# Reshaping an antibody Fv against an iron ABC transporter substrate-binding protein

The target, an iron ABC transporter substrate-binding protein from Nostocales: MGNITFVKENQEVIAADGANLRQKALQNNIDIYKLFGKMMNCGGYGQCGCCVVEVVEGMENLSPRTDAENRLLKKKPENCRLACQTLVNGPVSVVTKP

The starting Fv, with its heavy and light chains each numbered sequentially: VH: EVQLVESGGGLVQPGGSLRLSCAASEFTVSSSIISWVRQAPGKGLEWVSVIDDTGSTYYADSVKGRFTISRDNSKNTLYLQMNSLRAEDTGVYYCARYEFGSTGYWGQGTLVTVSS VL: DIQMTQSPSSLSASVGDRVTITCQASQDDNSYKNWYQQKPGKAPKLLIFDVDILMTGVPSRFSASGSGTDFTFTISSLQPEDIATYYCHQGGDESGTFGQGTRLEIK

The two are predicted to dock like this:
């Protein structure tokens, strides 16, 4: 169990181990999509790169990258994750819409 | 089948106003993200405005303060109120809806001509 | 706003040719880089979303790539039905910008 810190929004969200980062953000009204990502996102099924977050602390507390993330994030910095593919198992700080 | 039909275009003098309509069928405007895109004659595309599913509105810098996007959920219709029109606003105005994986749903466009 | 500078402005090619269109963004802002096709007298179609994701029903001869400020759109083997104007586009946080377009013709 740990806090997810959304740095831009200055908000902390409590998450049980195994919580889906995209679902926690949406449940707490954290806007993780740029405008054109709101229009085009796949709904969290790992088919698009719209739900990107940058992990600034706590990468070790996240589930391993998925094959979808390896494919969709190949042109992004290594500290980026897809929120829909990321499970949280401890404290983490993320930047939305990087 | 999803359809979008624009209307309300016409000839107007500089400084005038027009209200464009985009009537939607087979989907609900209130739960969708819909945009206005325009194209001057013989020219390229220009994004104009978007209203998102929460009602937040977004505008290109070239129209900000002059144009207002809105919707009427009871009529399932999107609007673009255009004030203080300029010659540079002349063009065909499309409304468009996207969904993941789709090439988009666009209307036929409505022509706006701003001329003395 | 980001400007998208597209080249060439027009292009003639033969059926079967590989066609390449380039687009340069005025700055790297991590916006979505997309490609649209517009046939004469028709509304545009989105072909490619976010650099290289092909939309459903779009033929596999269409592809795109790029990063940073430099983006490329390719038709691997030109077909007669590919006559159109092609636009690059950036979709950002609160706005979007199209390139000037590339008119493609068959010789």
């Amino acid at each position: 169990m740990g806090n997810i810190t959304f740095v831009k929004e200055n908000q902390e969200v409590i998450a049980a181990d195994g919580a889906n980062l995209r679902q926690k953000a949406l449940q707490n009204n954290i806007d993780i999509y740029k405008l054109f990502g709101k229009m085009m996102n796949c709904g969290g099924y790992g088919q698009c790169g719209c739900c990107v977050v940058e992990v600034v602390e706590g990468m070790e507390n996240l589930s391993p990258r998925t094959d979808a993330e390896n494919r969709l994030l190949k042109k992004k910095p290594e500290n980026c994750r897809l929120a829909c593919q990321t499970l949280v198992n401890g404290p983490v700080s993320v930047v939305t819409k990087p | 089948e999803v359809q979008l039909v624009e209307s309300g275009g016409g000839l107007v003098q500089p400084g005038g106003s027009l209200r464009l309509s985009c009537a939607a069928s087979e989907f609900t405007v209130s739960s969708s993200i819909i945009s206005w895109v325009r194209q001057a004659p013989g020219k390229g595309l220009e994004w104009v405005s978007v209203i998102d599913d929460t009602g937040s509105t977004y505008y290109a810098d070239s129209v900000k303060g002059r144009f207002t996007i809105s919707r009427d959920n009871s009529k399932n219709t999107l609007y673009l109120q255009m004030n203080s029109l300029r010659a540079e606003d002349t063009g065909v105005y499309y409304c468009a809806r996207y969904e993941f994986g789709s090439t988009g749903y666009w209307g036929q466009g409505t022509l706006v001509t701003v001329s003395s | 706003d980001i400007q998208m500078t597209q080249s060439p402005s027009s292009l003639s090619a033969s059926v079967g040719d590989r066609v390449t269109i380039t687009c340069q963004a005025s700055q790297d802002d991590n916006s979505y880089k997309n490609w649209y096709q517009q046939k004469p007298g028709k509304a545009p179609k989105l072909l490619i979303f976010d650099v290289d994701i092909l939309m459903t029903g779009v033929p596999s001869r269409f592809s795109a790539s790029g990063s940073g400020t430099d983006f490329t759109f390719t038709i691997s083997s030109l077909q007669p039905e590919d006559i159109a104007t092609y636009y690059c586009h950036q979709g950002g946080d609160e706005s979007g910008t199209f390139g000037q377009g590339t008119r493609l013709e068959i010789k």

All structures here are computed models, and the binding outcomes are predictions drawn from them, not measurements.

## 1. Light position 49

Is light p.Phe49Tyr a swap I'd regret ordering? Probably, since predicted binding gets worse. Framework residue Phe49 rests against the target's Met40 and Cys50, whereas tyrosine keeps only Met40. The added hydroxyl may sit poorly beside these sulfur-containing side chains. The starting design remains the parent, the best design so far.

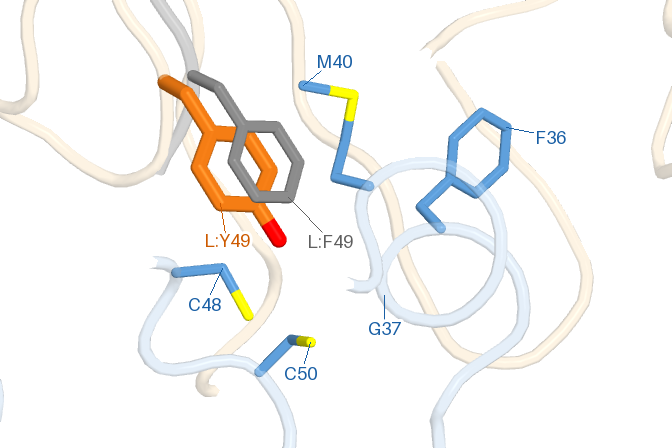
Light p.Phe49Tyr near target Phe36, Met40 and Cys50, with the old side chain gray, the new one orange and target residues blue. Dashes in these pictures mark polar contacts in a single prediction; the discussion ignores those that don't recur across predictions.

## 2. Heavy position 100

Could heavy p.Phe100Val weaken the interaction? Yes, the prediction is that it does. In CDR-H3, Phe100 spreads across target Met40, Asn41, Cys42, Gln47 and Cys48. Valine retains only Asn41 and Cys42, suggesting it is too small to span this patch. Heavy Tyr58 also loses its hydrogen bond to target Lys38. The parent keeps phenylalanine.

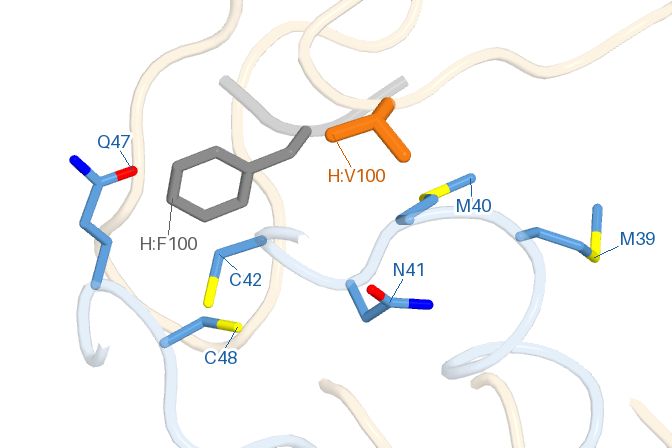
Heavy p.Phe100Val beside target Met40, Asn41, Cys42, Gln47 and Cys48.

## 3. Heavy position 58 and light position 51

Are heavy p.Tyr58Leu and light p.Val51Ile together expected to enhance or reduce affinity? They are expected to reduce it. In CDR-H2, leucine preserves Tyr58's contact with target Leu35 but has no hydroxyl to bond with Lys38. In CDR-L2, Val51 grazes target Lys75, while isoleucine makes no lasting contact. Light Asp93 also loses its backbone hydrogen bond with target Leu35. Neither swap can be blamed alone, and both are dropped.

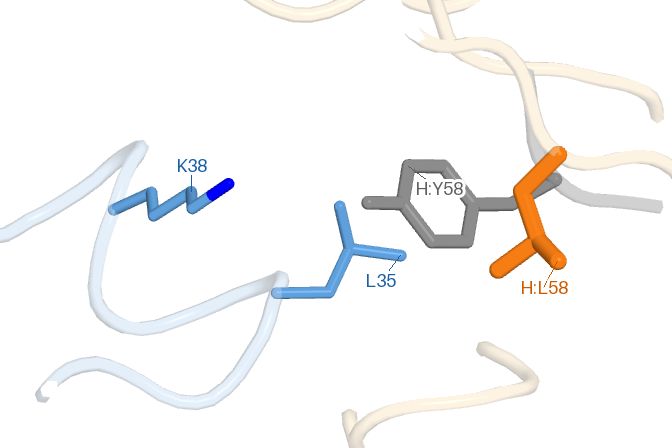
Heavy p.Tyr58Leu with target Leu35 and Lys38.

## 4. Light positions 53 and 92

Good or bad for predicted binding: light p.Ile53Ser with light p.Gly92Met? Very bad. In the parent, Ile53 of CDR-L2 leans on target Cys48, and Gly92 of CDR-L3 skims Lys34, Leu35 and Phe36. The mutant cannot be placed reliably on the target, so its contacts are unknown. Serine may give up useful nonpolar surface, or methionine may crowd a spot suited to glycine. Neither is kept.

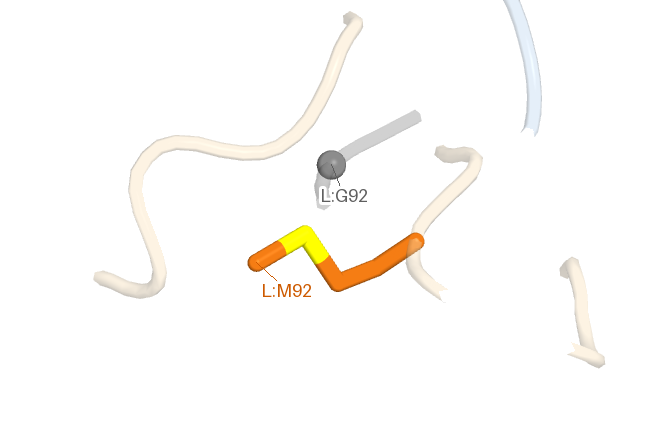
Light p.Gly92Met, with no target residue near enough to draw.

## 5. Light position 32

Would I regret ordering light p.Tyr32Ile? Not really, as predicted binding is about unchanged. Tyr32 in CDR-L1 covers target Lys34, Phe36, Gly37 and Cys50, and isoleucine holds only Phe36. New contacts may compensate: light Asp50 hydrogen-bonds to the backbone of target Gly49, and light Ser67 meets target Lys75. With no clear gain, tyrosine stays.

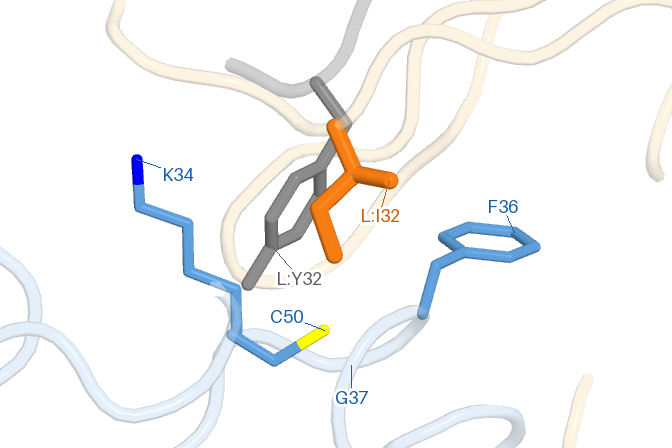
Light p.Tyr32Ile among target Lys34, Phe36, Gly37 and Cys50.

## 6. Heavy position 100

Could heavy p.Phe100Ile loosen the hold on the target? Yes, modelled binding weakens. The mutant's position on the target is too uncertain to compare with the broad contacts of Phe100. Isoleucine is larger than valine, but both are branched and neither offers a flat ring, so hydrophobicity alone seems insufficient. The parent stands.

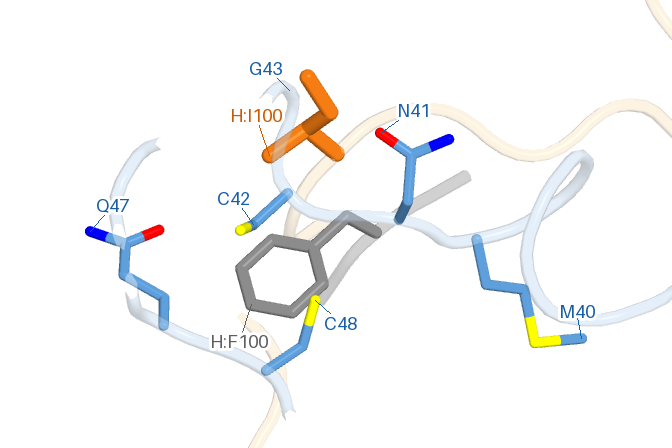
Heavy p.Phe100Ile near target Met40, Asn41, Cys42, Gln47 and Cys48.

## 7. Light position 93

Is light p.Asp93Ser expected to raise or lower affinity? It is expected to do neither. Like aspartate, serine at this CDR-L3 position touches target Lys34 and forms a backbone-to-backbone hydrogen bond with Leu35, which needs no particular side chain. Light Asn30 gains contact with target Pro98. The negative charge appears dispensable in this parent, though the swap is not adopted.

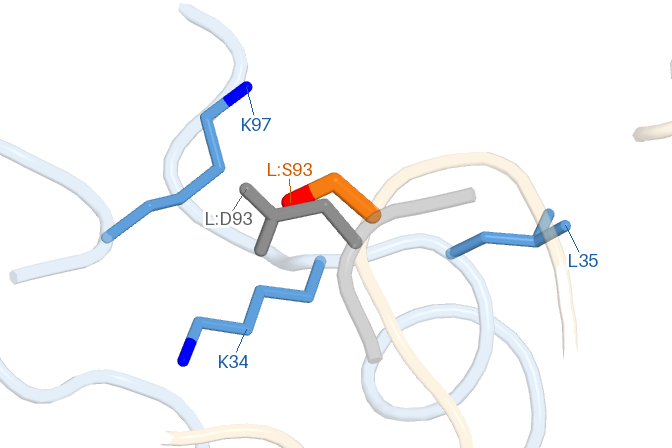
Light p.Asp93Ser with target Lys34, Leu35 and Lys97.

## 8. Heavy position 33 and light position 93

Are heavy p.Ile33Val and light p.Asp93Val good or bad for predicted binding? Together they are bad. Heavy Val33 in CDR-H1 still meets target Lys38 and Met39, and light Val93 preserves the Lys34 contact and Leu35 backbone bond. Heavy Asp52 even settles against Lys38. These contacts do not explain the decline, and both swaps are discarded.

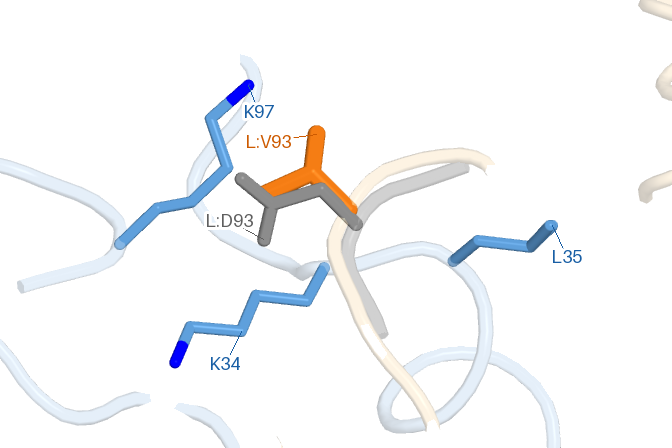
Light p.Asp93Val with target Lys34, Leu35 and Lys97.

## 9. Light position 49

Would ordering light p.Phe49Lys be cause for regret? Very likely, because predicted binding gets much worse. The ring that lay against target Met40 and Cys50 is gone, and no trustworthy bound arrangement emerges. A charge is probably costly on this nonpolar surface, where even tyrosine's hydroxyl seems unwelcome. Phenylalanine stays.

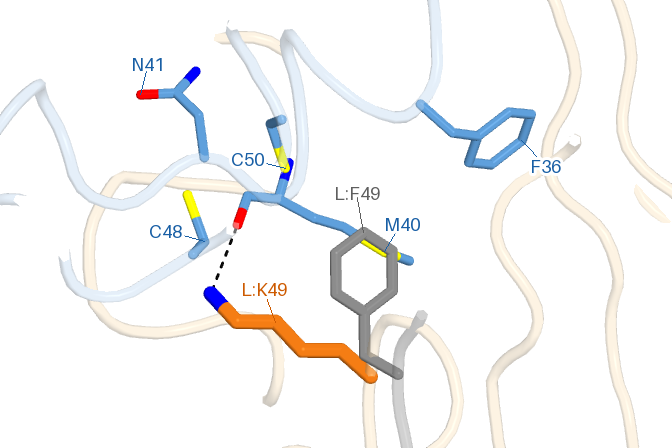
Light p.Phe49Lys near target Phe36, Met40 and Cys50.

## 10. Heavy positions 98 and 101

Could heavy p.Tyr98Phe with heavy p.Gly101Lys weaken the interaction? That is unlikely, as they are predicted to strengthen it. In CDR-H3, Tyr98 contacts target Met39 and Met40, while Phe98 favors Met40. Lys101 brushes Met40, where glycine had no stable contact.

Elsewhere, heavy Val50 reaches target Met39, light Met55 reaches Met40, and light Gly92 forms a backbone hydrogen bond with Phe36. Heavy Phe100 gives up Cys48, and light Asp93 loses its backbone-to-backbone bond with Leu35. A closer fit around the methionines may explain the gain, but this mutant cannot separate the swaps. Both enter the new parent.

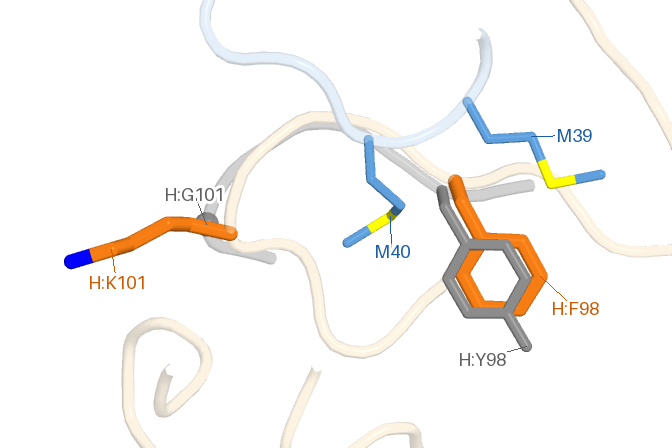
Heavy p.Tyr98Phe and p.Gly101Lys beside target Met39 and Met40.

## 11. Light position 94

Should we expect light p.Glu94Asp to enhance or reduce affinity? Neither, by the prediction. Glu94 in CDR-L3 only skims target Leu35, and the shorter aspartate skims Leu35 and Phe36. Light Asp93 loses a hydrogen bond to the Leu35 backbone at no evident cost. This peripheral position seems to tolerate either acid, and glutamate stays.

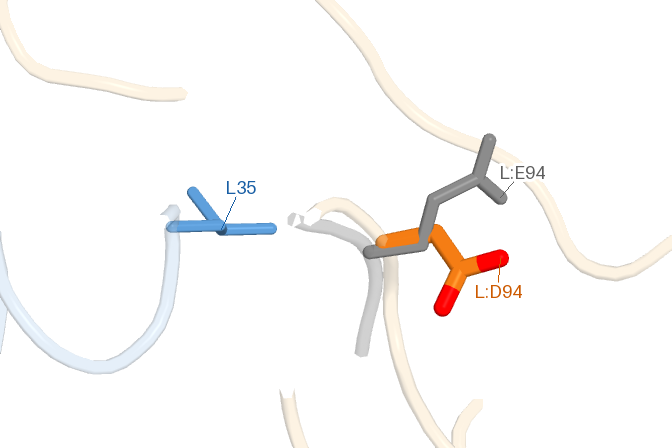
Light p.Glu94Asp next to target Leu35.

## 12. Light position 53

Good or bad for modelled binding: light p.Ile53Met? Good. In the current parent, Ile53 makes only glancing contact with target Cys48, whereas methionine nestles against it. A longer, flexible, nonpolar side chain plausibly closes the gap. This mutant becomes the parent.

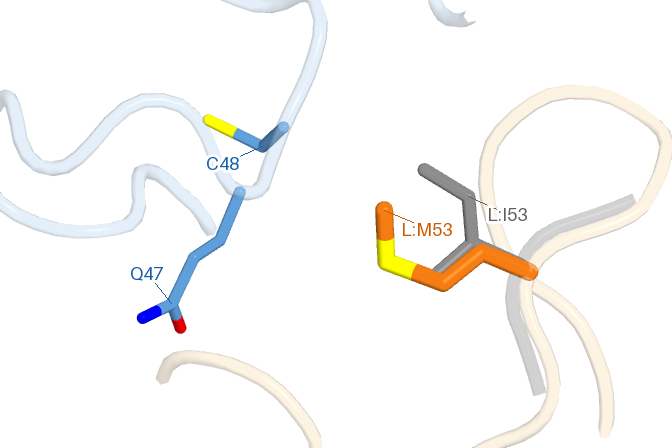
Light p.Ile53Met beside target Gln47 and Cys48.

## 13. Heavy position 99

Is heavy p.Glu99Asp an order I'd regret? Very probably, since predicted binding falls sharply. Either acid in this CDR-H3 position only grazes target Met39 and Met40. Heavy Val50 loses Met39, and a backbone hydrogen bond with target Leu35 passes from light Gly92 to light Asp93. These shifts hardly account for so large a drop, though glutamate's length may help shape the loop. It is retained.

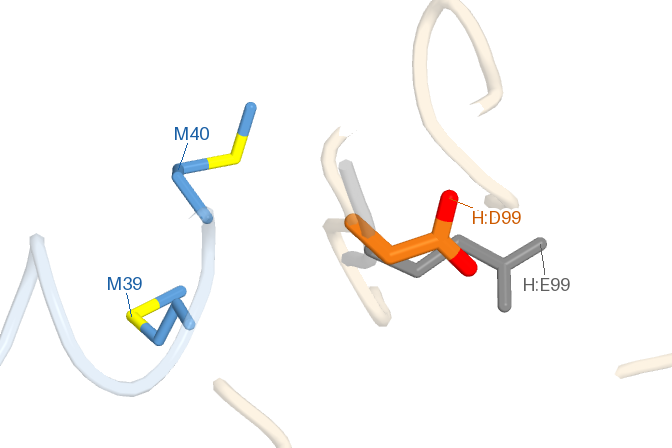
Heavy p.Glu99Asp near target Met39 and Met40.

## 14. Heavy position 50

Might heavy p.Val50Met weaken the interaction? Yes, it is predicted to. Val50 in CDR-H2 touches target Leu35 and Met39, and methionine trades Met39 for Phe36. Heavy Phe100 regains Cys48, while the Leu35 backbone bond again moves from light Gly92 to Asp93. The longer side chain may nudge the target out of its preferred seat. Valine stays.

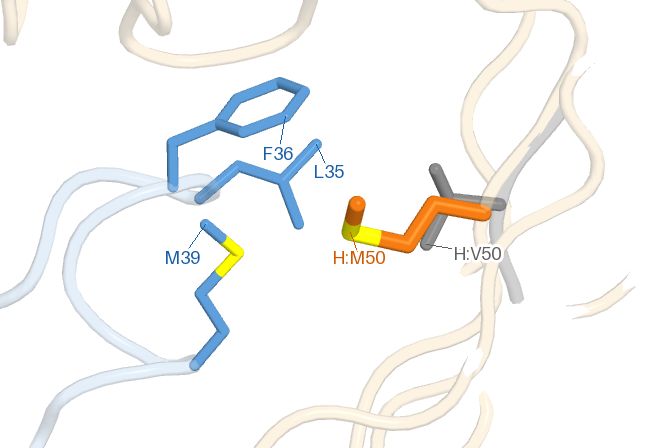
Heavy p.Val50Met with target Leu35, Phe36 and Met39.

## 15. Heavy position 98

Is heavy p.Phe98Tyr expected to be affinity-enhancing or affinity-reducing? It is expected to be reducing. Both rings contact target Met39 and Met40 in this background. With tyrosine, however, heavy Val50 loses Met39 and light Asn30 loses its hydrogen bond to the Pro98 backbone, although heavy Phe100 regains Cys48 and light Asp93 its Leu35 backbone bond. Because Lys101 remains, this reversal isolates a benefit of Phe98, perhaps because a hydroxyl suits the methionines poorly. The parent keeps Phe98.

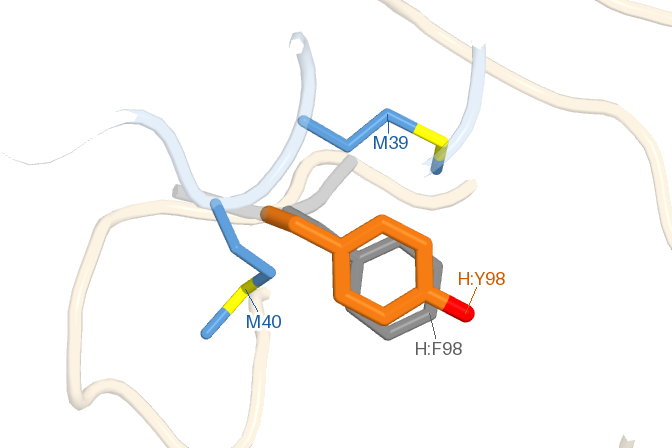
Heavy p.Phe98Tyr against target Met39 and Met40.

## 16. Light position 95

Is light p.Ser95Leu good or bad for predicted binding? It is good. Serine and leucine in this CDR-L3 position both only brush target Leu35 and Phe36, so the benefit may be indirect. Light Phe49 gains target Phe36 and light Asp93 gains Lys97, while light Tyr32 releases Cys50. The swap is carried into the parent.

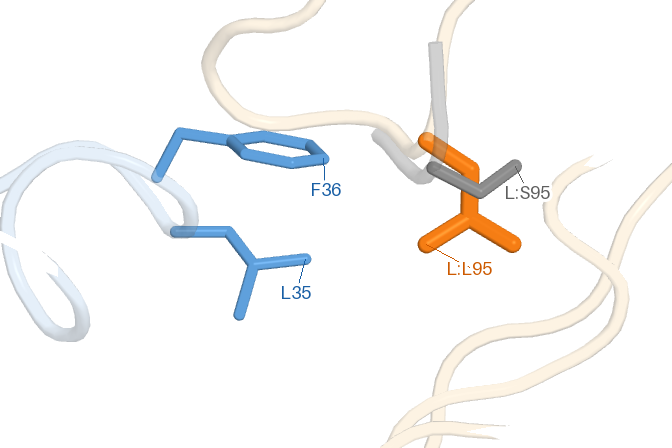
Light p.Ser95Leu near target Leu35 and Phe36.

## 17. Heavy position 100

Would I regret ordering heavy p.Phe100Ser? Very likely, as predicted binding is far worse. Serine replaces the ring's contacts with target Met40, Asn41, Cys42 and Gln47 by hydrogen bonds to the Asn41 and Cys42 backbone. Heavy Lys101 picks up Cys42 and Gln47, and light Tyr32 regains Cys50. However, heavy Val50 loses Met39, light Met55 loses Met40, and light Asn30 loses Pro98. The new bonds apparently cannot replace a broad aromatic face, and Phe100 stays.

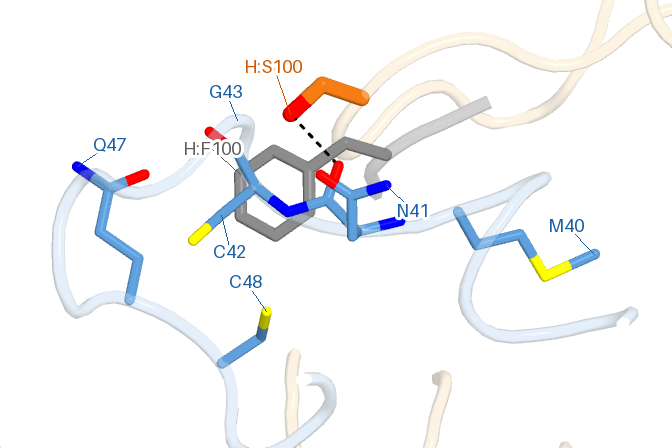
Heavy p.Phe100Ser beside target Met40, Asn41, Cys42 and Gln47.

## What this target wants from a binder

The best design is mutant 16, carrying heavy p.Tyr98Phe and p.Gly101Lys with light p.Ile53Met and p.Ser95Leu: VH: EVQLVESGGGLVQPGGSLRLSCAASEFTVSSSIISWVRQAPGKGLEWVSVIDDTGSTYYADSVKGRFTISRDNSKNTLYLQMNSLRAEDTGVYYCARFEFKSTGYWGQGTLVTVSS VL: DIQMTQSPSSLSASVGDRVTITCQASQDDNSYKNWYQQKPGKAPKLLIFDVDMLMTGVPSRFSASGSGTDFTFTISSLQPEDIATYYCHQGGDELGTFGQGTRLEIK

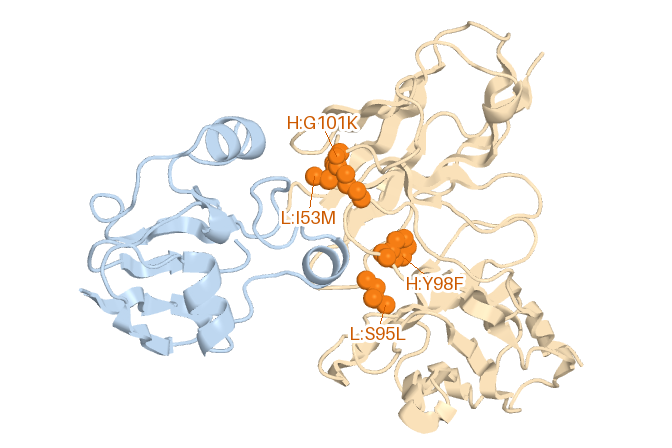
The final complex, with the target pale blue, the binder pale orange and side chains that differ from the start as orange spheres.

This design has a confidently modelled interface and is predicted to bind far better than the start. The predictions favor nonpolar cover for the target's helix from Leu35 to Met40. That means plain phenylalanine rings at heavy 98 and light 49, a compact valine at heavy 50, and support from heavy Ile33 and Trp47 and light Leu46 and Met55. The adjoining target loop favors a broad ring at heavy 100, over Asn41, Cys42 and Gln47, and a flexible methionine at light 53, against Cys48.

Polar contacts complete the modelled site. Heavy Asp52 and light Asp93 form salt bridges with target Lys38 and Lys97, and light Gly92 bonds to the Leu35 and Phe36 backbone. Leucine is favored over serine at light 95, while light 32, 93 and 94 each tolerate the lone swap tried there.

The predictions argue against hydroxyls at heavy 98 and light 49, lysine at light 49, smaller side chains at heavy 100 and methionine at heavy 50. They also warn against shortening heavy Glu99, however slight its contact with the target looks.